The surface that this binder covers lies on a DUF3892 domain-containing protein and is made up of strands, nearby loops and a stretch of helix. The binder is a nanobody, a single antibody domain whose framework carries the loops CDR1, CDR2 and CDR3. All structures and binding effects described here are computed, and none has been measured.

Target sequence: MGTKMSIEITHVRYGSTRKTEDEIVRYKWHSNETSESGENDKSSLVAWVEDDGKAYVGSGSGRSQVGVVKPSNAQAYLRTYADGQWNNNLLSLPTF

Starting binder: DVQLVESGGGLVQPGGSLRLSCAASGRTSIIDTMGWFRQAPGKEREFIGAITWSGDAIYYALSEYGRFTISRDNSKNTLYLQMNSLRPEDTAVYYCAASTEPPKLFRPKFDYWGQGTLVTVSS

Folding the sequences together gives this model.
């Protein structure tokens, strides 16, 4: 149990025709530390990131970290950030 | 209290395809996740992939990405493994496994195991 697990998100699935971060309903990912990958719905991945799970888009020094956005009147969702600023790198990923 | 029975193994030529089935019986209501493993002669048992019964998560070993597909039919309590583009290195006993523990993100430990079905890939 000495290794902190992290993932790279590689693909997104939208739940509507609108291509925004809050409309992503499912994610494909792979582990940065092992040979495993997976596919999770939004609620399970949001819960994992809230519980200090480390998720990224991209690799190396240019990667963006994934955080949770909590709107007051809507379901929490995932969005990337870098240098303290939200950005939109999930929207550049291929769909599945 | 959970029984798993694999079927569908056999001899197949390189490049071929094979579909394995795993029927779950007994106290199937306690199952959260089912998965596939394999063990080639002289090697340790290897994770292939798994899926939760709810469908909210699917797991794959990265080395099998693209060739193997896991699916389920909850109405039949059955897990499937579709294997395409088979190679001699895929020769192994394939095991079905089940867990009652919910995963967080990564796959859970598996507590119930089938007896396995042999897949031989050879010309």
């Amino acid at each position: 149990m000495g290794t902190k697990m992290s993932i790279e998100i590689t693909h997104v699935r939208y739940g509507s025709t609108r291509k925004t971060e809050d409309e992503i309903v499912r994610y494909k990912w792979h582990s940065n530390e092992t040979s495993e990958s997976g596919e999770n719905d939004k609620s399970s991945l949001v819960a994992w990131v809230e519980d200090d799970g480390k998720a990224y888009v991209g690799s190396g020094s240019g990667r963006s970290q994934v955080g949770v956005v909590k709107p007051s009147n809507a379901q929490a969702y995932l969005r990337t950030y870098a240098d303290g600023q939200w950005n939109n790198n999930l929207l550049s990923l291929p769909t599945f | 209290d959970v029984q798993l029975v694999e079927s569908g193994g056999g001899l197949v030529q390189p490049g071929g395809s094979l579909r394995l089935s795993c029927a779950a019986s007994g106290r199937t209501s306690i199952i959260d996740t089912m998965g596939w493993f394999r063990q080639a002669p002289g090697k340790e048992r290897e994770f292939i992939g798994a899926i939760t019964w709810s469908g909210d998560a699917i797991y794959y070993a990265l080395s099998e990405y693209g060739r193997f597909t896991i699916s389920r039919d909850n109405s039949k309590n059955t897990l499937y493994l579709q294997m395409n583009s088979l190679r001699p290195e895929d020769t192994a006993v394939y095991y079905c496994a089940a867990s009652t523990e919910p995963p967080k993100l990564f796959r859970p430990k598996f507590d119930y195991w089938g007896q396995g079905t042999l897949v031989t890939v050879s010309s």

Residues are numbered sequentially along each chain, not by an antibody scheme. Target residues are always marked as such, and all others belong to the binder. Each mutant is built from, and compared with, the best design so far, called the reference. The first reference is the starting binder, which cannot be placed reliably on the target.

How do Ile58 to Leu and Tyr59 to Trp, both in CDR2, affect this binder? Neither original residue has dependable contacts. The mutant is predicted to outperform the reference by far. A defined complex appears: Leu58 rests against target Glu39, their backbones hydrogen bonded, and Trp59 lies against target Trp29. The broad indole ring may anchor the loop, though neither mutation is tested alone. Both are carried forward.

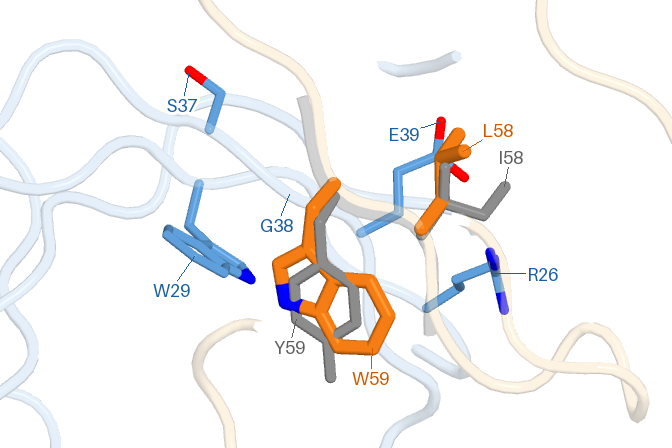
Ile58 to Leu and Tyr59 to Trp near target Trp29 and Glu39, with old side chains gray, new ones orange and target residues blue. In every panel, a dashed line is a polar contact in that particular model; some don't hold up in repeat predictions, and the text doesn't count them.

Does the binder hold on more tightly with Trp59 to Tyr and Arg107 to Lys? Trp59 meets target Trp29, and Arg107 in CDR3 forms a salt bridge with target Glu36. Seemingly not; its predicted grip loosens sharply. No reliable complex remains. Aromaticity and charge are both conserved, so side-chain size or shape probably matters.

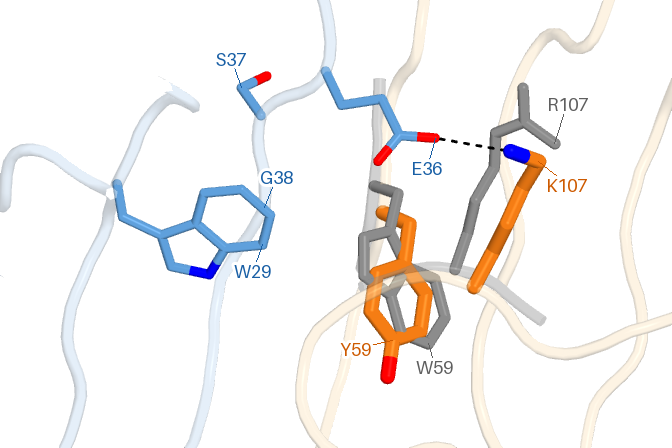
Trp59 to Tyr and Arg107 to Lys, with target Trp29 and Glu36.

Are Gly55 to Phe and Ala57 to Pro positive, negative or null for affinity? In CDR2, the Gly55 backbone hydrogen bonds to target Arg26, while Ala57 grazes target Arg26, Glu39 and Asn40. Strongly negative, the prediction says. The binder's placement becomes uncertain, perhaps because removing glycine and adding proline both restrict the loop's backbone.

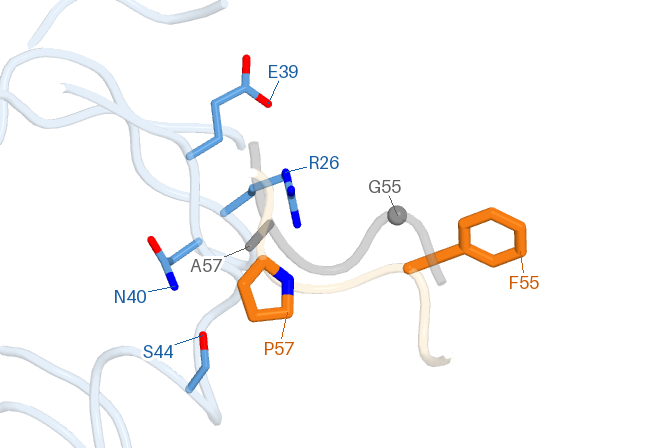
Gly55 to Phe and Ala57 to Pro beside target Arg26, Glu39 and Asn40.

How does a mutant with Asp56 to Lys and Lys104 to Tyr compare? Asp56 makes backbone hydrogen bonds to target Arg26 and the like-charged target Asp41; Lys104 in CDR3 brushes target Asn40. It is expected to underperform the reference. Lys56 keeps those bonds, and Tyr104 reaches target Ala47, Trp48 and Asp51, but Leu105 loses target Leu45. That lost hydrophobic contact may outweigh the additions.

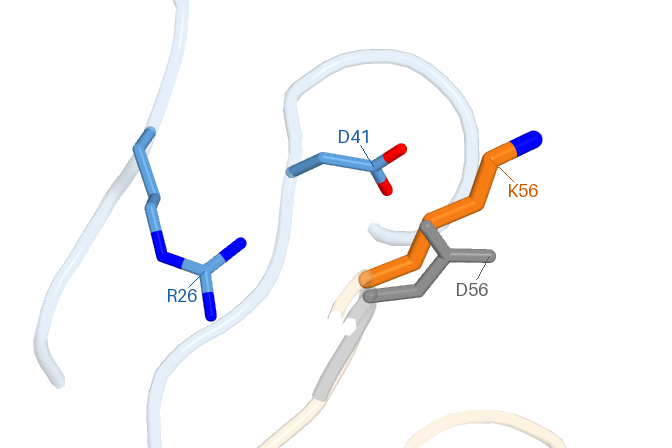
Asp56 to Lys with target Arg26 and Asp41.

Do Leu58 to Val and Leu105 to Tyr tighten the hold? Leu58 lies along target Glu39, and Leu105 in CDR3 nestles among target Ile7, Trp29, Asn40, Leu45 and Trp48. Apparently not; the modelled grip is much looser. With no trustworthy complex to inspect, one guess is that this largely hydrophobic pocket accommodates tyrosine's hydroxyl poorly.

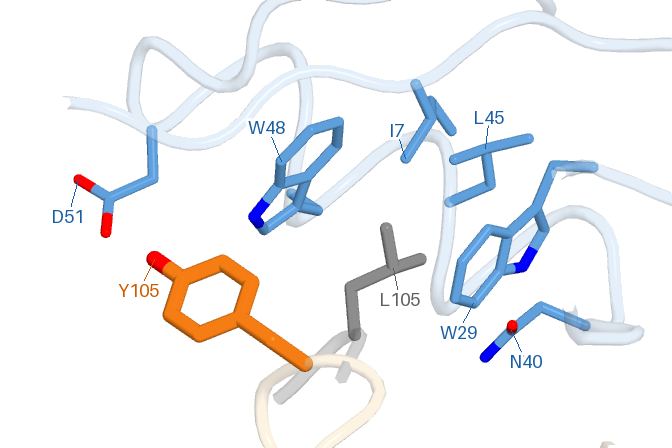
Leu105 to Tyr, overlaid on the reference pose, among target Ile7, Trp29, Leu45 and Trp48.

How do Gly55 to Glu and Ala57 to Trp rate for affinity? Gly55 bonds to target Arg26, and Ala57 sits lightly against target Arg26, Glu39 and Asn40. Very negative, by computation. The binder finds no settled position, possibly because larger side chains crowd this stretch of CDR2.

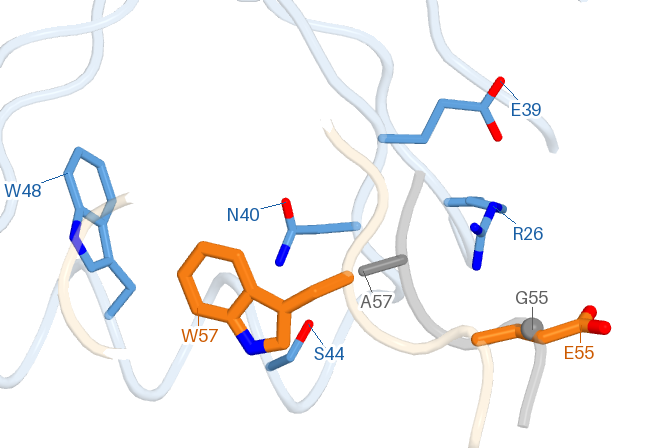
Gly55 to Glu and Ala57 to Trp near target Arg26, Asn40 and Trp48.

What is the effect of Ile30 to Ser with Trp59 to Tyr? Ile30 in CDR1 has no lasting target contact, whereas Trp59 leans on target Trp29. The mutant is predicted to fall far short of the reference. Ser30 stays unengaged and Tyr59 still meets target Trp29, but framework Phe47 loses target Glu36. The smaller ring may seat the binder differently, although an indirect effect from CDR1 remains possible.

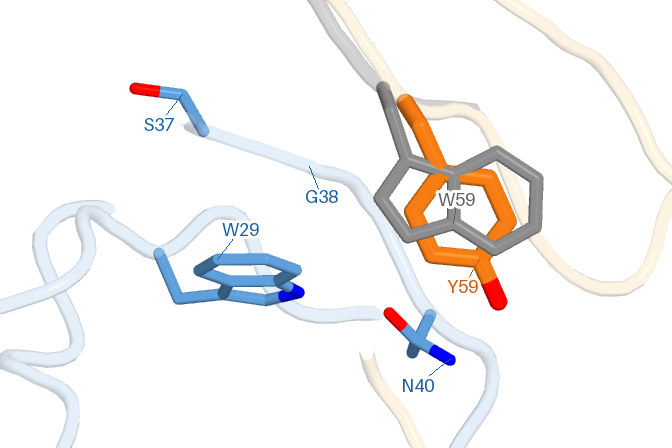
Trp59 to Tyr with target Trp29, Ser37 and Gly38.

Is the grip firmer with Gly55 to Ile and Phe106 to Thr? Gly55 bonds to target Arg26, and Phe106 in CDR3 covers target Met5, Ile7, Trp29 and Trp48. Seemingly not; predicted binding weakens greatly. No dependable arrangement emerges. Small, polar threonine probably cannot cover that hydrophobic patch, and Ile55 may add to the cost.

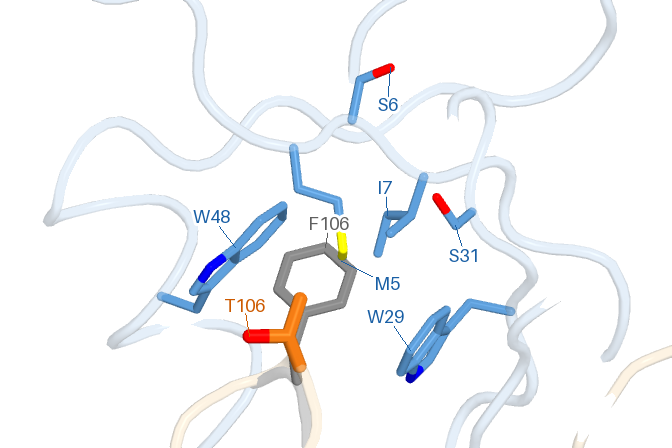
Phe106 to Thr among target Met5, Ile7, Trp29 and Trp48.

Are Ala57 to Asp and Trp59 to Met a gain, a loss or neither? Ala57 skims target Arg26, Glu39 and Asn40, and Trp59 contacts target Trp29. A large loss is predicted. Asp57 hydrogen bonds to target Asn40 and Ser44 but approaches the negative target Asp41, while Met59 only grazes target Ser37 and Gly38. Phe47, Gly55 and Asp56 each lose a contact, so the new bonds apparently cannot repay the disruption.

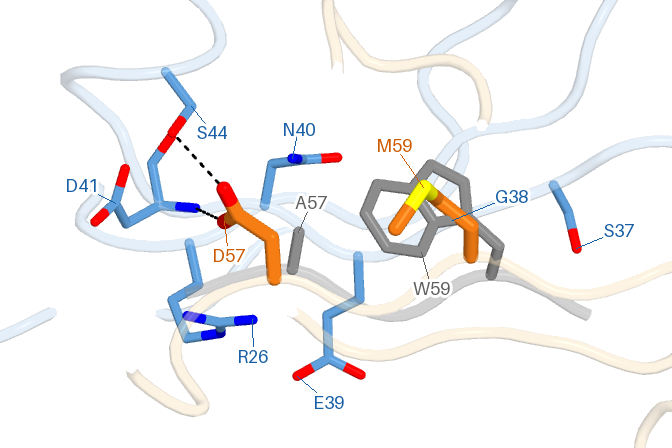
Ala57 to Asp and Trp59 to Met near target Gly38, Asn40, Asp41 and Ser44.

How does the binder fare with Ala57 to Glu and Leu58 to Thr? Both original residues adjoin target Glu39, Ala57 loosely and Leu58 closely. It is expected to underperform the reference badly. Its position is unresolved, but the longer acid may fit poorly here, and threonine offers less nonpolar surface than leucine.

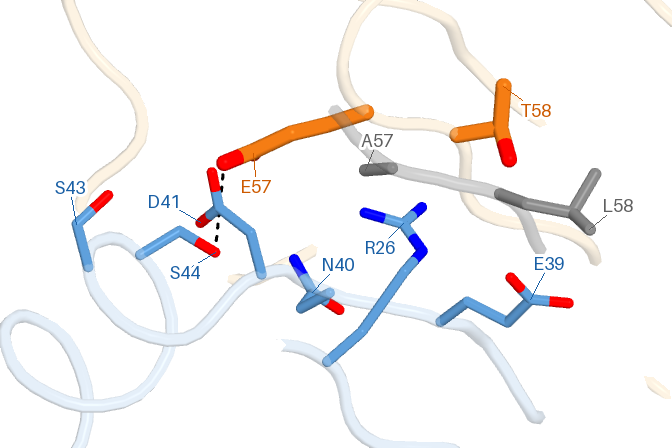
Ala57 to Glu and Leu58 to Thr beside target Arg26, Glu39 and Asp41.

Does Ala57 to Met with Pro108 to Val strengthen the hold? Ala57 brushes target Arg26, Glu39 and Asn40; Pro108 in CDR3 has no consistent partner. Seemingly not; the computed grip slackens considerably. Met57 presses on target Asn40 and backbone hydrogen bonds form elsewhere, but Phe47, Asp56 and Tyr60 lose contacts with target Glu36, Arg26 and Ser37, respectively. Either mutation could be shifting the interface.

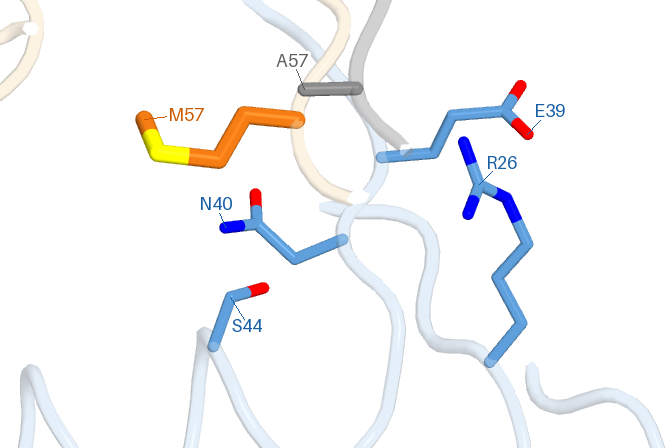
Ala57 to Met with target Arg26, Glu39 and Asn40.

Which way do Trp59 to Asn and Leu105 to Asn move affinity? Both original residues touch target Trp29, with Leu105 occupying the hydrophobic pocket. Steeply downward, the prediction suggests. No convincing complex forms, probably because small polar amides are poor replacements for nonpolar bulk.

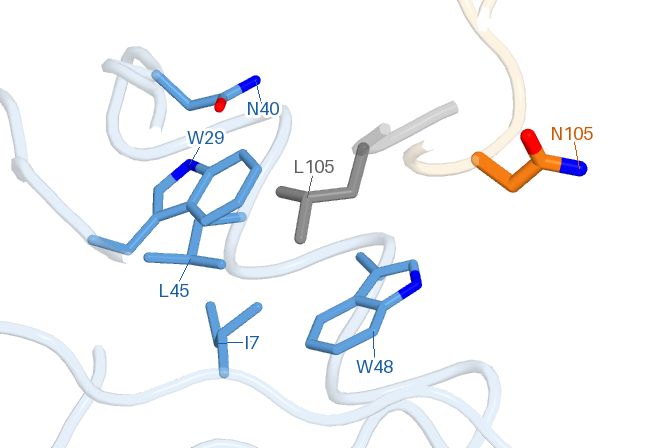
Leu105 to Asn, overlaid on the reference pose, among target Ile7, Trp29, Leu45 and Trp48.

What do Gly55 to Trp and Phe106 to His do to this binder? Gly55 bonds to target Arg26, and Phe106 spans target Met5, Ile7, Trp29 and Trp48. The mutant is predicted to trail the reference by a wide margin. Trp55 keeps the backbone bond, but His106 retains only target Met5, and Leu105 trades target Leu45 for target Met5. Poorer hydrophobic coverage is a plausible cause, though Trp55 may contribute.

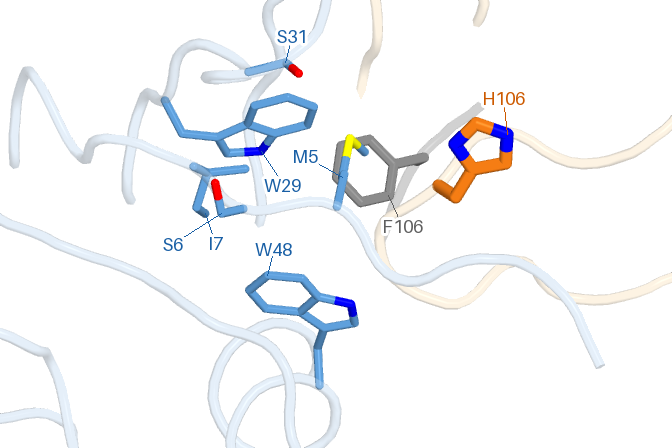
Phe106 to His near target Met5, Ile7, Trp29 and Trp48.

Does the binder cling more tightly with Leu58 to Ile and Leu105 to Phe? Leu58 adjoins target Glu39, and Leu105 contacts target Ile7, Trp29, Asn40, Leu45 and Trp48. Seemingly yes; predicted binding improves. Both replacements keep those contacts, and Phe105 adds a backbone hydrogen bond to target Asn40. Its ring may fill the pocket better without bringing in a hydroxyl, although Ile58 could also help. This mutant becomes the reference.

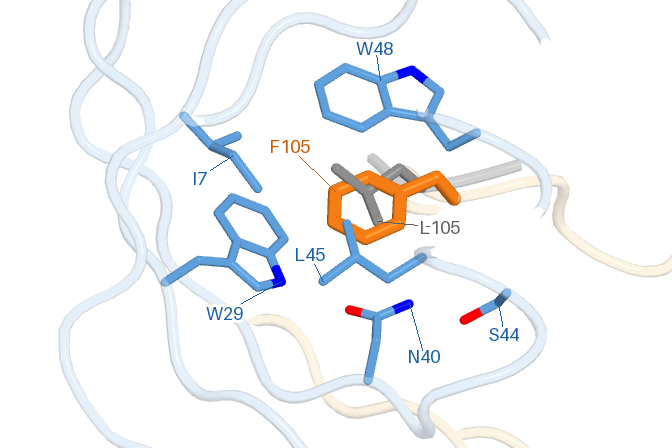
Leu105 to Phe among target Ile7, Trp29, Asn40, Leu45 and Trp48.

Is Ala57 to Gly with Phe106 to Val positive, negative or null? Ala57 lightly touches target Arg26, Glu39 and Asn40, while Phe106 covers the patch around target Trp29 and Trp48. Strongly negative for predicted affinity. The binder can no longer be placed reliably. Valine is hydrophobic but may be too short, and glycine may loosen CDR2.

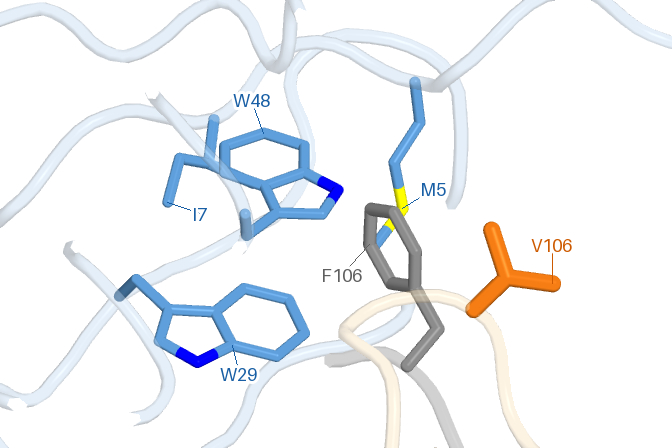
Phe106 to Val with target Met5, Ile7, Trp29 and Trp48.

How do Asp32 to Tyr and Ile58 to Glu affect performance? Asp32 in CDR1 makes no persistent contact, and Ile58 runs alongside target Glu39. The mutant is predicted to outperform the reference. Glu58 preserves the backbone pairing and adds a salt bridge to target Arg26, which may outweigh repulsion from target Glu39. Phe105 gains target Ser44, and Asp56's charge no longer sits close to that of target Asp41. Tyr32 has no steady partner but could act indirectly. Both mutations are kept.

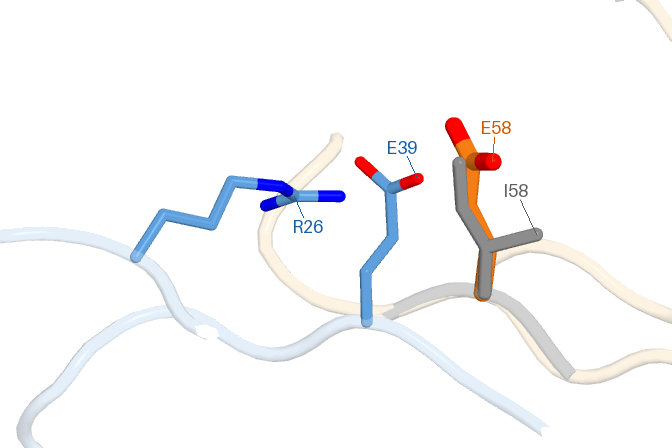
Ile58 to Glu with target Arg26 and Glu39.

Do Asp56 to Ile and Trp59 to His give a tighter hold? The Asp56 backbone bonds to target Arg26 and Asp41, and Trp59 rests on target Trp29. Seemingly not; the modelled grip is far weaker. Ile56 keeps target Asp41 but loses the bond to target Arg26, His59 merely skims target Trp29 and its surroundings, and Phe105 loses target Ser44. The smaller ring at position 59 probably explains part of the decline.

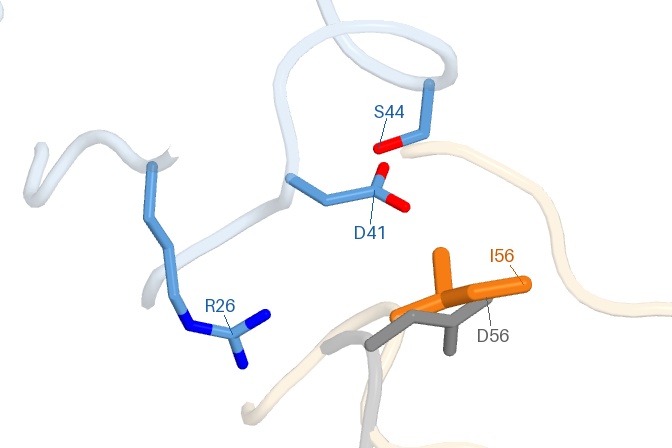
Asp56 to Ile beside target Arg26, Asp41 and Ser44.

The best design overall differs from the start by Asp32 to Tyr, Ile58 to Glu, Tyr59 to Trp and Leu105 to Phe. It is predicted to bind far better, with a confidently modelled interface.

Final binder: DVQLVESGGGLVQPGGSLRLSCAASGRTSIIYTMGWFRQAPGKEREFIGAITWSGDAEWYALSEYGRFTISRDNSKNTLYLQMNSLRPEDTAVYYCAASTEPPKFFRPKFDYWGQGTLVTVSS

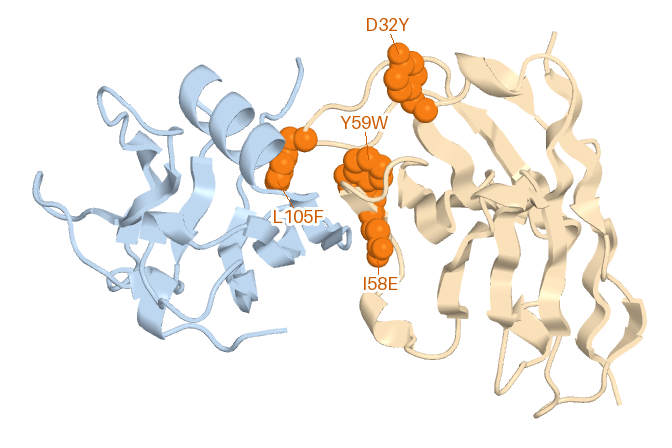
The whole final complex, with the target pale blue, the binder pale orange and side chains that differ from the start as orange spheres.

Against this target, the predictions favor large aromatic side chains on the hydrophobic surface: Trp59 against target Trp29, Phe105 in the pocket between strands and helix, and Phe106 across target Met5, Ile7, Trp29 and Trp48. Around them, the backbones of Asp56, Glu58 and Tyr60 pair with target Asp41, Glu39 and Ser37. Position 58 accepts leucine or isoleucine, but the best design places an acid there to meet target Arg26, while Arg107 and Phe47 engage target Glu36.

The predictions also favor keeping Gly55 and Ala57, and avoiding smaller residues at positions 59 and 106 or polar groups at 105. Because the mutations come in pairs, these preferences are inferred from recurring patterns. Extra hydrogen bonds appear to be a poor trade when they come at the cost of established hydrophobic packing.